# A nanobody at the strand and loops of a dehydratase

The target was 3-hydroxyacyl-[acyl-carrier-protein] dehydratase from Saccharothrix: MLLIDRVTALTPGESVEAIKAVTYTEPWYRGSTGPDLAYPLPLLLESWNQAAAVLVLATWAAEEAADRPTTVRQVGVPMLGSYGDVTLGRPVTPGDTMVHTVRIDKAQSDTMVLSGRTCVNNNVTLTVDRGIVIRRPMELLVALRAPSAS

The starting binder was a 124-residue nanobody, numbered sequentially: QVQLQESGGGLVQAGGSLRLSCTVSGRIGDGDVLGWFRQAAGKGREFVAAMINSDPIRYHTDSVKGRFTISKDSAKNTMYLQMNSLKPEDTAVYYCAHSPDYRNILFPSYWANWGQGTQVTVSS

Folding the sequences together gives this model.
């Protein structure tokens, strides 16, 4: 499921900014009652992860174009293998627009270390201090049907 | 029914450390959430930290970032809260909690099972 609306800035090898408007019509609010309409935490983190995936894929594409354009391209997808800590701020609710920022802190071989945050109106709602992304072959990911967390 | 029991509270000076333990009994599903809340005198319970049972990701509130660490030992069915660099503002009754529903972990009303609480007092 796509959980970002638009990439608003992208510098391969460095950073991305993306946005997601939160609306009452989103399917995870169905069956919720009362005044608490907070955006579900796993989906908030997944929304940030989708912004991160844009940055990682763009960075890999730029590296392949610059490094070895005639080399057989390794088929791969980004997999978030682990996080350090995730810090929670204010809840995200319908009517908010999330702004995700992601930065590459280190990149080596098939591994990248990412960090960033999600904000609403300049207030931090989520901070990721250390996200680790590993490049995996597409064939392995399809065979497993679900990646192992690590 | 999941049952929880806290231990490790006490009196400590500002800048000190404590480790709270929460022994969990009953069956915990892979998507279940375990966490810590705290309640200062005259206030409601507030979120401190959580983990989803099958997921190594740790969630903390901003006011404890870098000072508190949630962890678990699945072999002992025990969850921990390591509290470092304690401040007088951390004085509260600390509760461990469980919910089968991870969607609304910031709000205490959505958590199904609670421990009895353990007092942490941080003197200046």
């Amino acid at each position: 499921m796509l959980l970002i609306d638009r990439v608003t800035a992208l510098t391969p090898g460095e950073s991305v900014e993306a946005i997601k408007a939160v609306t009452y019509t989103e399917p995870w609010y169905r069956g919720s009652t009362g005044p608490d309409l907070a955006y579900p935490l796993p989906l908030l983190l997944e929304s940030w992860n989708q912004a991160a995936a844009v940055l990682v894929l763009a960075t890999w594409a730029a590296e392949e174009a610059a490094d070895r354009p005639t080399t057989v391209r390794q088929v791969g997808v980004p997999m978030l293998g682990s996080y350090g800590d995730v810090t929670l701020g204010r809840p995200v609710t319908p009517g908010d627009t999330m702004v995700h920022t992601v930065r590459i802190d280190k990149a080596q071989s098939d591994t990248m270390v990412l960090s960033g945050r999600t904000c609403v109106n300049n207030n931090v709602t989520l901070t990721v201090d250390r996200g680790i992304v590993i490049r995996r072959p597409m064939e392995l990911l399809v065979a497993l049907r679900a990646p192992s967390a690590s | 029914q999941v049952q929880l029991q806290e231990s490790g509270g006490g009196l400590v000076q500002a800048g000190g450390s404590l480790r709270l333990s929460c022994t969990v009994s009953g069956r915990i599903g892979d998507g279940d959430v375990l966490g810590w809340f705290r309640q200062a005198a005259g206030k409601g319970r507030e979120f401190v930290a959580a983990m989803i049972n099958s997921d190594p990701i740790r969630y903390h509130t901003d006011s404890v970032k870098g000072r508190f660490t949630i962890s678990k030992d699945s072999a002992k069915n025990t969850m921990y809260l390591q509290m470092n660099s304690l401040k007088p503002e951390d004085t509260a009754v600390y509760y461990c909690a469980h919910s089968p529903d991870y969607r609304n972990i910031l709000f205490p009303s959505y958590w199904a099972n609670w421990g009895q609480g353990t007092q942490v007092t941080v003197s200046s």

The site comprised the target's strand around Val86 and Leu88, a helix bearing Leu41, Pro42 and Leu45, and neighboring loops. The binder's CDR2 and adjoining framework lay along the strand, while CDR3 reached the helix and loops. All structures and binding outcomes here were computed, with no experiment behind them.

## CDR2 and the target strand

The I57M/Y59W variant was predicted to be a worse binder than the starting design. Binder Ile57 had rested against target Tyr83 and Val86, and binder Tyr59 against target Leu41, Val86 and Leu88. The variant could not be placed reliably, perhaps because the longer methionine or wider tryptophan crowded this hydrophobic patch.

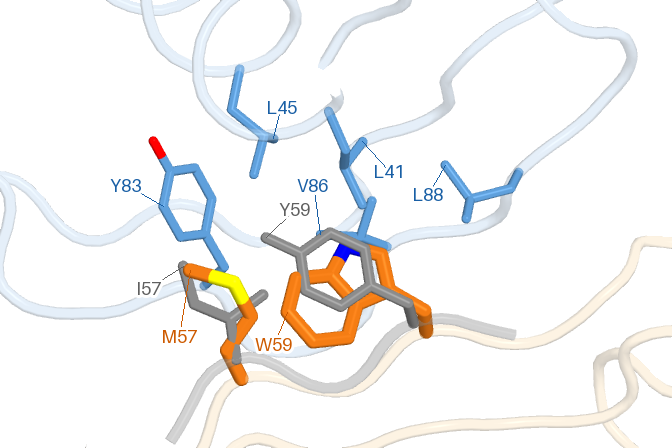
I57M/Y59W near target Leu41, Tyr83, Val86 and Leu88, with old side chains gray, new ones orange and target residues blue. Only one of the repeated predictions is pictured each time, with dashes for its possible hydrogen bonds; the discussion ignores those that don't recur across predictions.

For R58Y/Y59W, predicted binding was far lower. Binder Arg58 had hydrogen-bonded to the backbone of target Gly84 and Val86 and formed a salt bridge with target Asp85. Tyrosine could not supply that charge, though no dependable pose emerged to separate its effect from the tryptophan's.

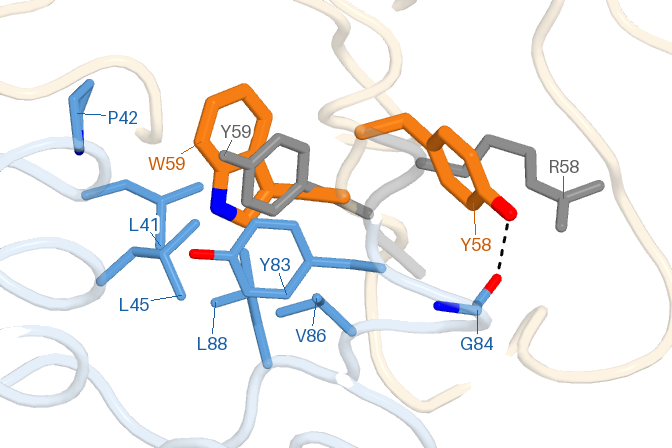
R58Y/Y59W beside target Leu41, Gly84, Val86 and Leu88.

With Y59R/L106V, the modelled grip was much weaker, and the binding geometry uncertain. Arginine brought charge to a position facing hydrophobic side chains, while valine shortened the binder leucine that had reached target Leu88 and Pro91. Either could have been costly.

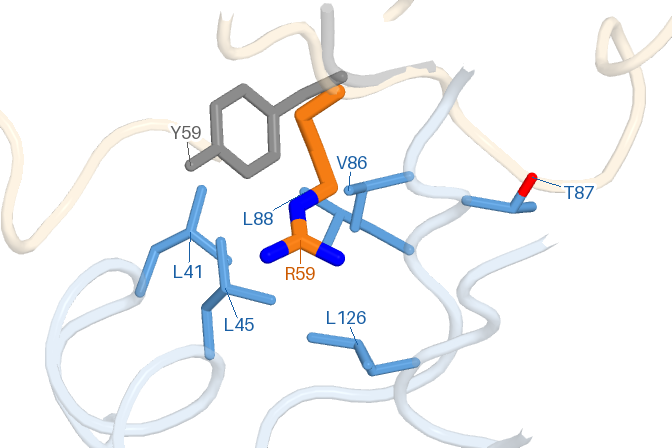
Y59R overlaid on the earlier pose, near target Leu41, Val86 and Leu88.

The Y59F/I105W variant was a poorer predicted binder than the start. Phenylalanine removed only a hydroxyl, but tryptophan greatly enlarged binder Ile105, which had nestled against target Leu41 and Leu88. Crowding was plausible, but without a trustworthy pose it remained conjecture.

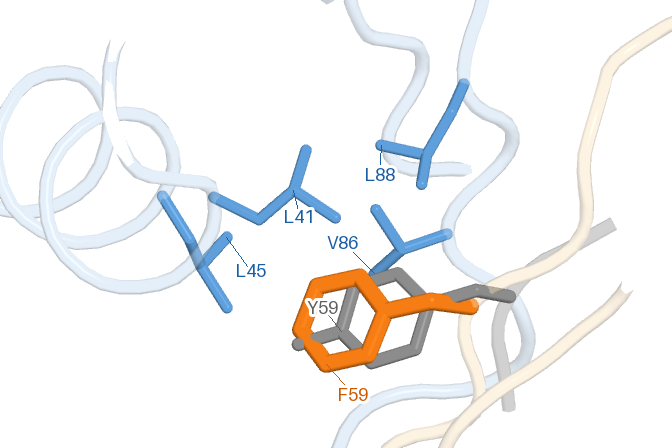
Y59F among target Leu41, Leu45, Val86 and Leu88.

For I57T/R103D, computed binding was higher, and this variant became the current lead. Binder Thr57, branched like isoleucine but carrying a hydroxyl, kept the packing on target Tyr83 and Val86 and added a hydrogen bond to the Tyr83 backbone. Binder Arg103 had only grazed target Trp28 and Pro40, whereas Asp103 lay against target Pro42 and made a backbone hydrogen bond with target Leu41. Binder Tyr59 also reached target Leu45, and binder Tyr102 reached target Leu41. Either substitution, or both, could have driven the gain.

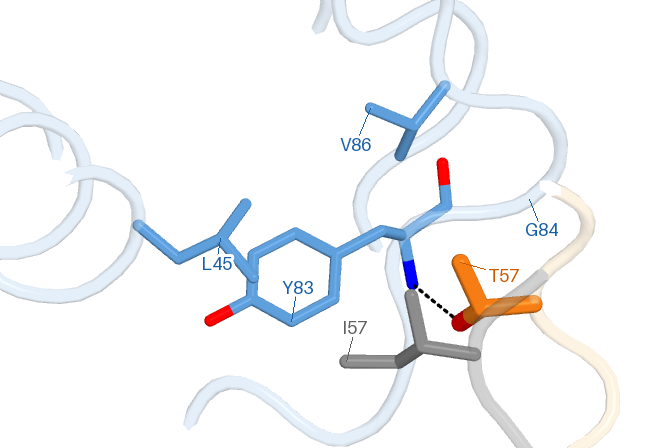
I57T beside target Tyr83, Gly84 and Val86.

## CDR3, CDR2 and the surface around target Leu41

With G29F/Y102T, the binder was expected to grip far less well than the current lead, and no convincing pose was found. Binder Gly29 had made no lasting contact, although replacing a glycine can restrict a loop. Threonine removed the binder ring that had covered target Leu41 and Pro42.

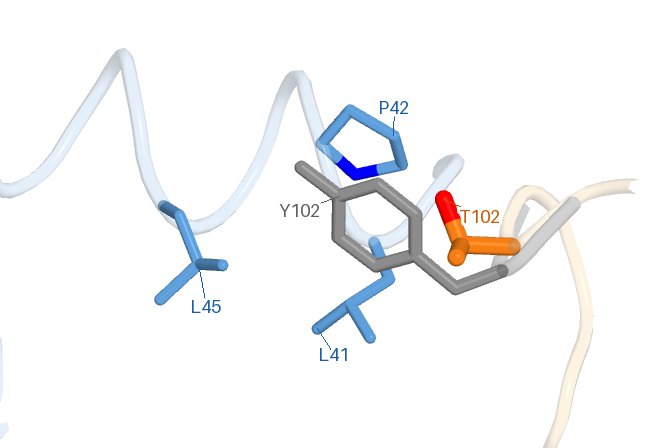
Y102T near target Leu41, Pro42 and Leu45.

The Y59I/F107L variant was a worse binder in the prediction. Binder Ile59 still touched target Val86 and Leu88 but no longer reached Leu41 or Leu45. Binder Leu107 kept target Asp36 while losing Ala38 and Pro91, and binder Phe47 lost target Leu88. Hydrophobicity alone apparently did not replace the reach of the two rings.

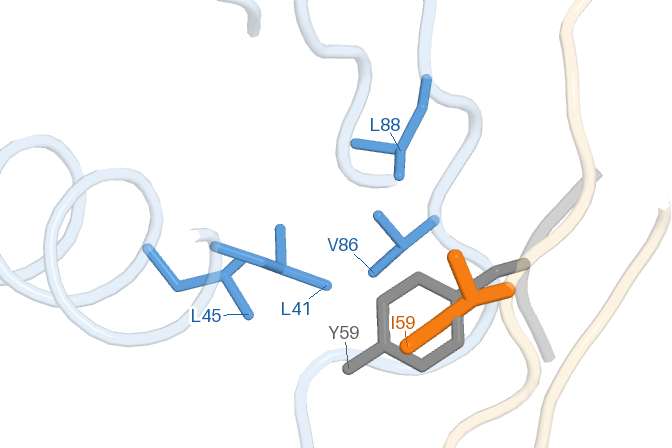
Y59I facing target Leu41, Leu45, Val86 and Leu88.

For R58Q/N104Y, modelled binding was far lower, with no reliable placement. In the current lead, binder Arg58 made backbone hydrogen bonds with target Gly84 and Val86, and binder Asn104 merely brushed target Ala38. Glutamine could in principle keep backbone bonds, so these contacts left the loss unexplained.

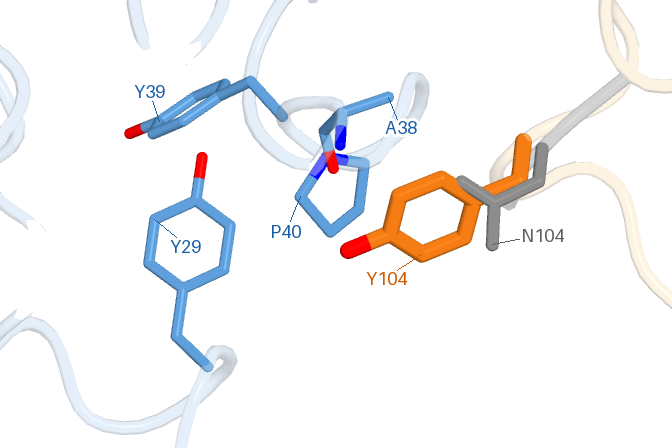
N104Y overlaid on the earlier pose, near target Ala38, Tyr39 and Pro40.

With Y102K/D103V, the predicted grip was much poorer and the pose unresolved. Lysine put a flexible, charged chain where the binder's ring had met target Leu41 and Pro42. Valine's branching may have disturbed the binder's backbone hydrogen bond to target Leu41.

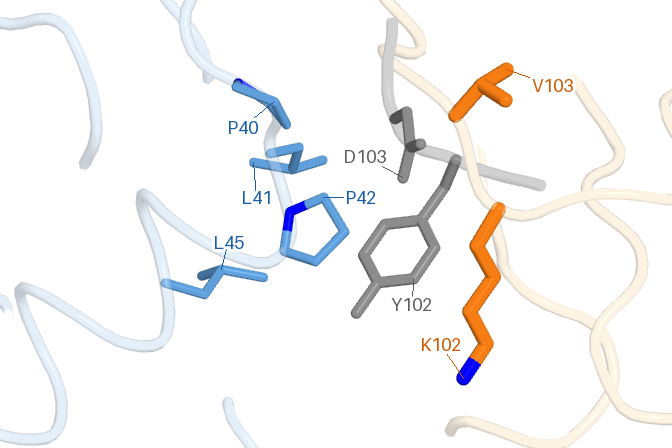
Y102K/D103V overlaid on the earlier pose, beside target Pro40, Leu41 and Pro42.

The Y102N/D103Y variant was predicted to bind about as well as the current lead, which was retained. Binder Asn102 kept target Pro42 but lost Leu41. Binder Tyr103 preserved the backbone bond to target Leu41 and packed on target Pro40 instead of Pro42. The new ring may have compensated for the lost one; evidently this bond did not require aspartate.

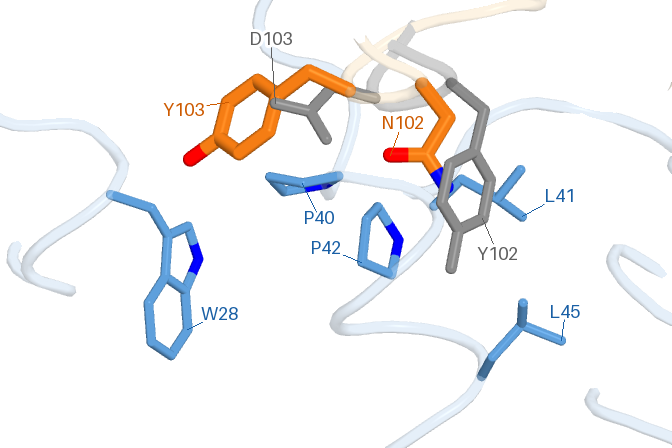
Y102N/D103Y beside target Pro40, Leu41 and Pro42.

For Y102T/D103S, computed binding fell sharply, and the binder had no well-defined pose. Both binder side chains that had touched target Pro42 became smaller, this time with no replacement ring, which probably left too little surface against the helix.

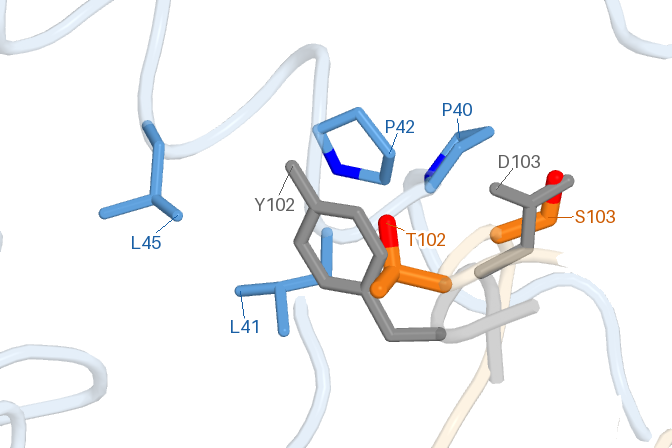
Y102T/D103S near target Pro40, Leu41 and Pro42.

## CDR3 along the target's Gly34–Pro42 stretch

With I52T/N104Y, the binder was predicted to grip far better, and it became the current lead. Binder position 52 had no persistent target contact before or after. Where binder Asn104 had skimmed target Ala38, Tyr104 spread across target Gly34, Pro35, Ala38 and Pro40, whose small side chains and proline rings suit a flat aromatic face. Binder Phe107 gained target Pro35, and binder Arg58 regained its salt bridge with target Asp85.

The contacts pointed to the tyrosine, although an indirect contribution from I52T could not be excluded. They also suggested that R58Q had caused the earlier loss with R58Q/N104Y.

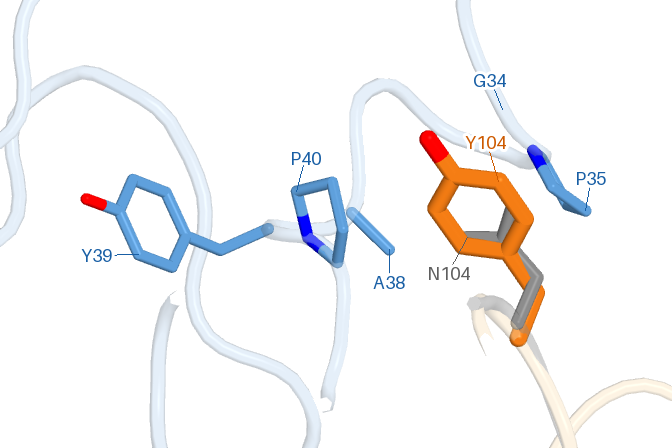
N104Y against target Gly34, Pro35, Ala38 and Pro40.

The D103V/I105S variant was a far worse predicted binder than this lead, and its pose shifted. Binder Val103 lost aspartate's hold on target Pro40, Leu41 and Pro42, while binder Ser105 touched target Ala38 in place of Leu41 and Leu88. Binder Tyr104 took over the backbone bond to target Leu41, but binder Thr57 and Tyr59 lost contacts. Removing a hydrophobic anchor may have let the interface slide.

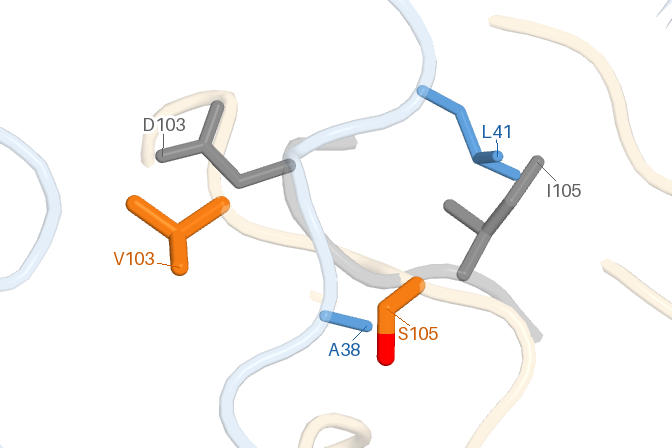
D103V/I105S near target Ala38 and Leu41, with the old binder overlaid on the new pose.

For Y102T/Y110H, predicted binding was lower. Binder Thr102 scarcely reached target Leu41 and Pro42, which tyrosine had covered. Binder position 110 had no stable contact in either this variant or the current lead, so the missing ring at 102 was the likelier cause.

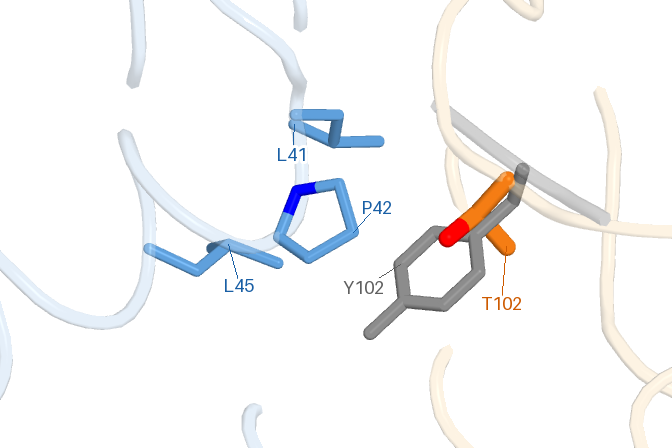
Y102T facing target Leu41, Pro42 and Leu45.

With P56S/Y104R, the modelled grip weakened greatly. Binder Arg104 touched target Asp36 and Ala38 and hydrogen-bonded to the Ala38 backbone, but gave up Gly34, Pro35 and Pro40. Binder Ser56, like the proline, hardly met the target, yet the neighboring Thr57 hydrogen bond and Arg58 salt bridge vanished. Lost ring packing and a looser CDR2 may both have contributed, despite a new hydrogen bond from binder Tyr110 to target Asp36.

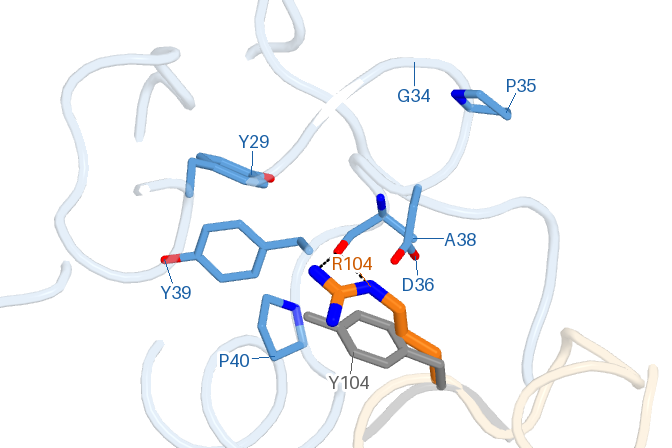
Y104R beside target Pro35, Asp36, Ala38 and Pro40.

The Y59P/D103Y variant was expected to be a much worse binder and could not be positioned with confidence. Tyrosine at binder position 103 had been tolerated alongside Asn102, making proline the stronger suspect. It removed the ring spanning target Leu41, Leu45, Val86 and Leu88, and probably distorted the binder's strand.

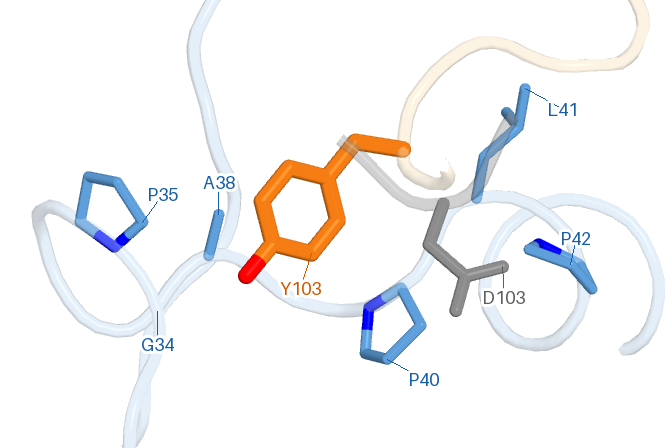
D103Y near target Pro40, Leu41 and Pro42.

For D103R/Y104G, computed binding was far lower, again without a credible pose. Glycine stripped away the binder's ring from target Gly34, Pro35, Ala38 and Pro40. Arginine restored a binder residue that had made little contact in the starting design.

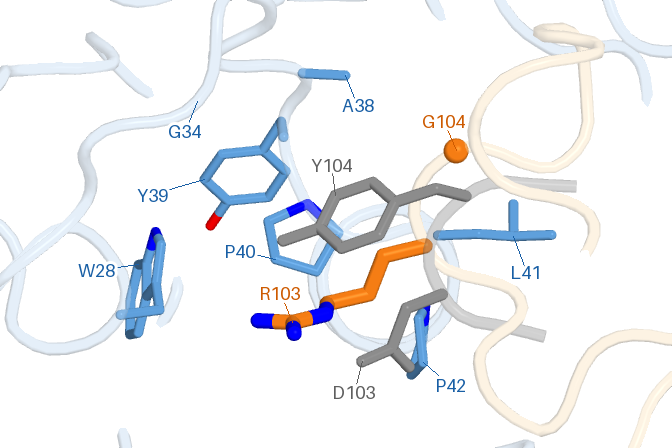
D103R/Y104G near target Gly34, Ala38, Pro40 and Leu41.

## The interface as a whole

The best design carried I52T/I57T/R103D/N104Y. Its interface was modelled with confidence, and it was predicted to bind far better than the start: QVQLQESGGGLVQAGGSLRLSCTVSGRIGDGDVLGWFRQAAGKGREFVAAMTNSDPTRYHTDSVKGRFTISKDSAKNTMYLQMNSLKPEDTAVYYCAHSPDYDYILFPSYWANWGQGTQVTVSS

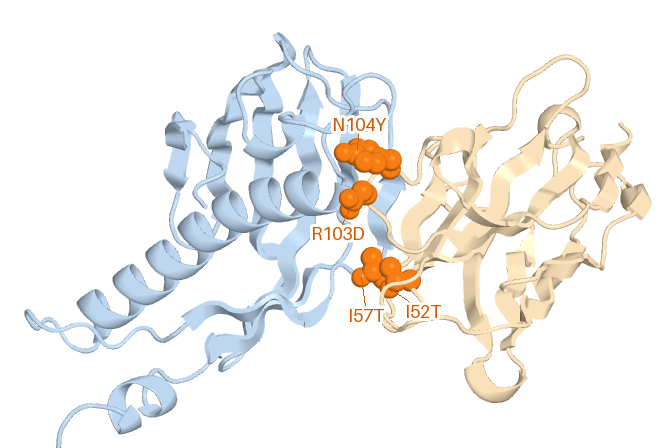
The whole final complex, with the target pale blue, the binder pale orange and the substituted side chains as orange spheres.

The predictions favored a binder that paired with the target's strand through the backbones of Arg58 and His60. Alongside these, binder Thr57 offered compact packing and a hydrogen bond, and binder Arg58 and Lys65 supplied positive charges for target Asp85 and Asp129.

The target's hydrophobic patch around Leu41 and Leu88 suited tyrosine at binder position 59 and aliphatic side chains at 105 and 106. Its proline-rich stretch suited rings at binder positions 102, 104 and 107, with position 103 maintaining the backbone bond to target Leu41.

Although substitutions always came in pairs, the predictions argued against replacing binder Arg58 or Tyr59, resizing Ile105, putting valine at 103, or removing a contacting CDR3 ring without supplying another nearby.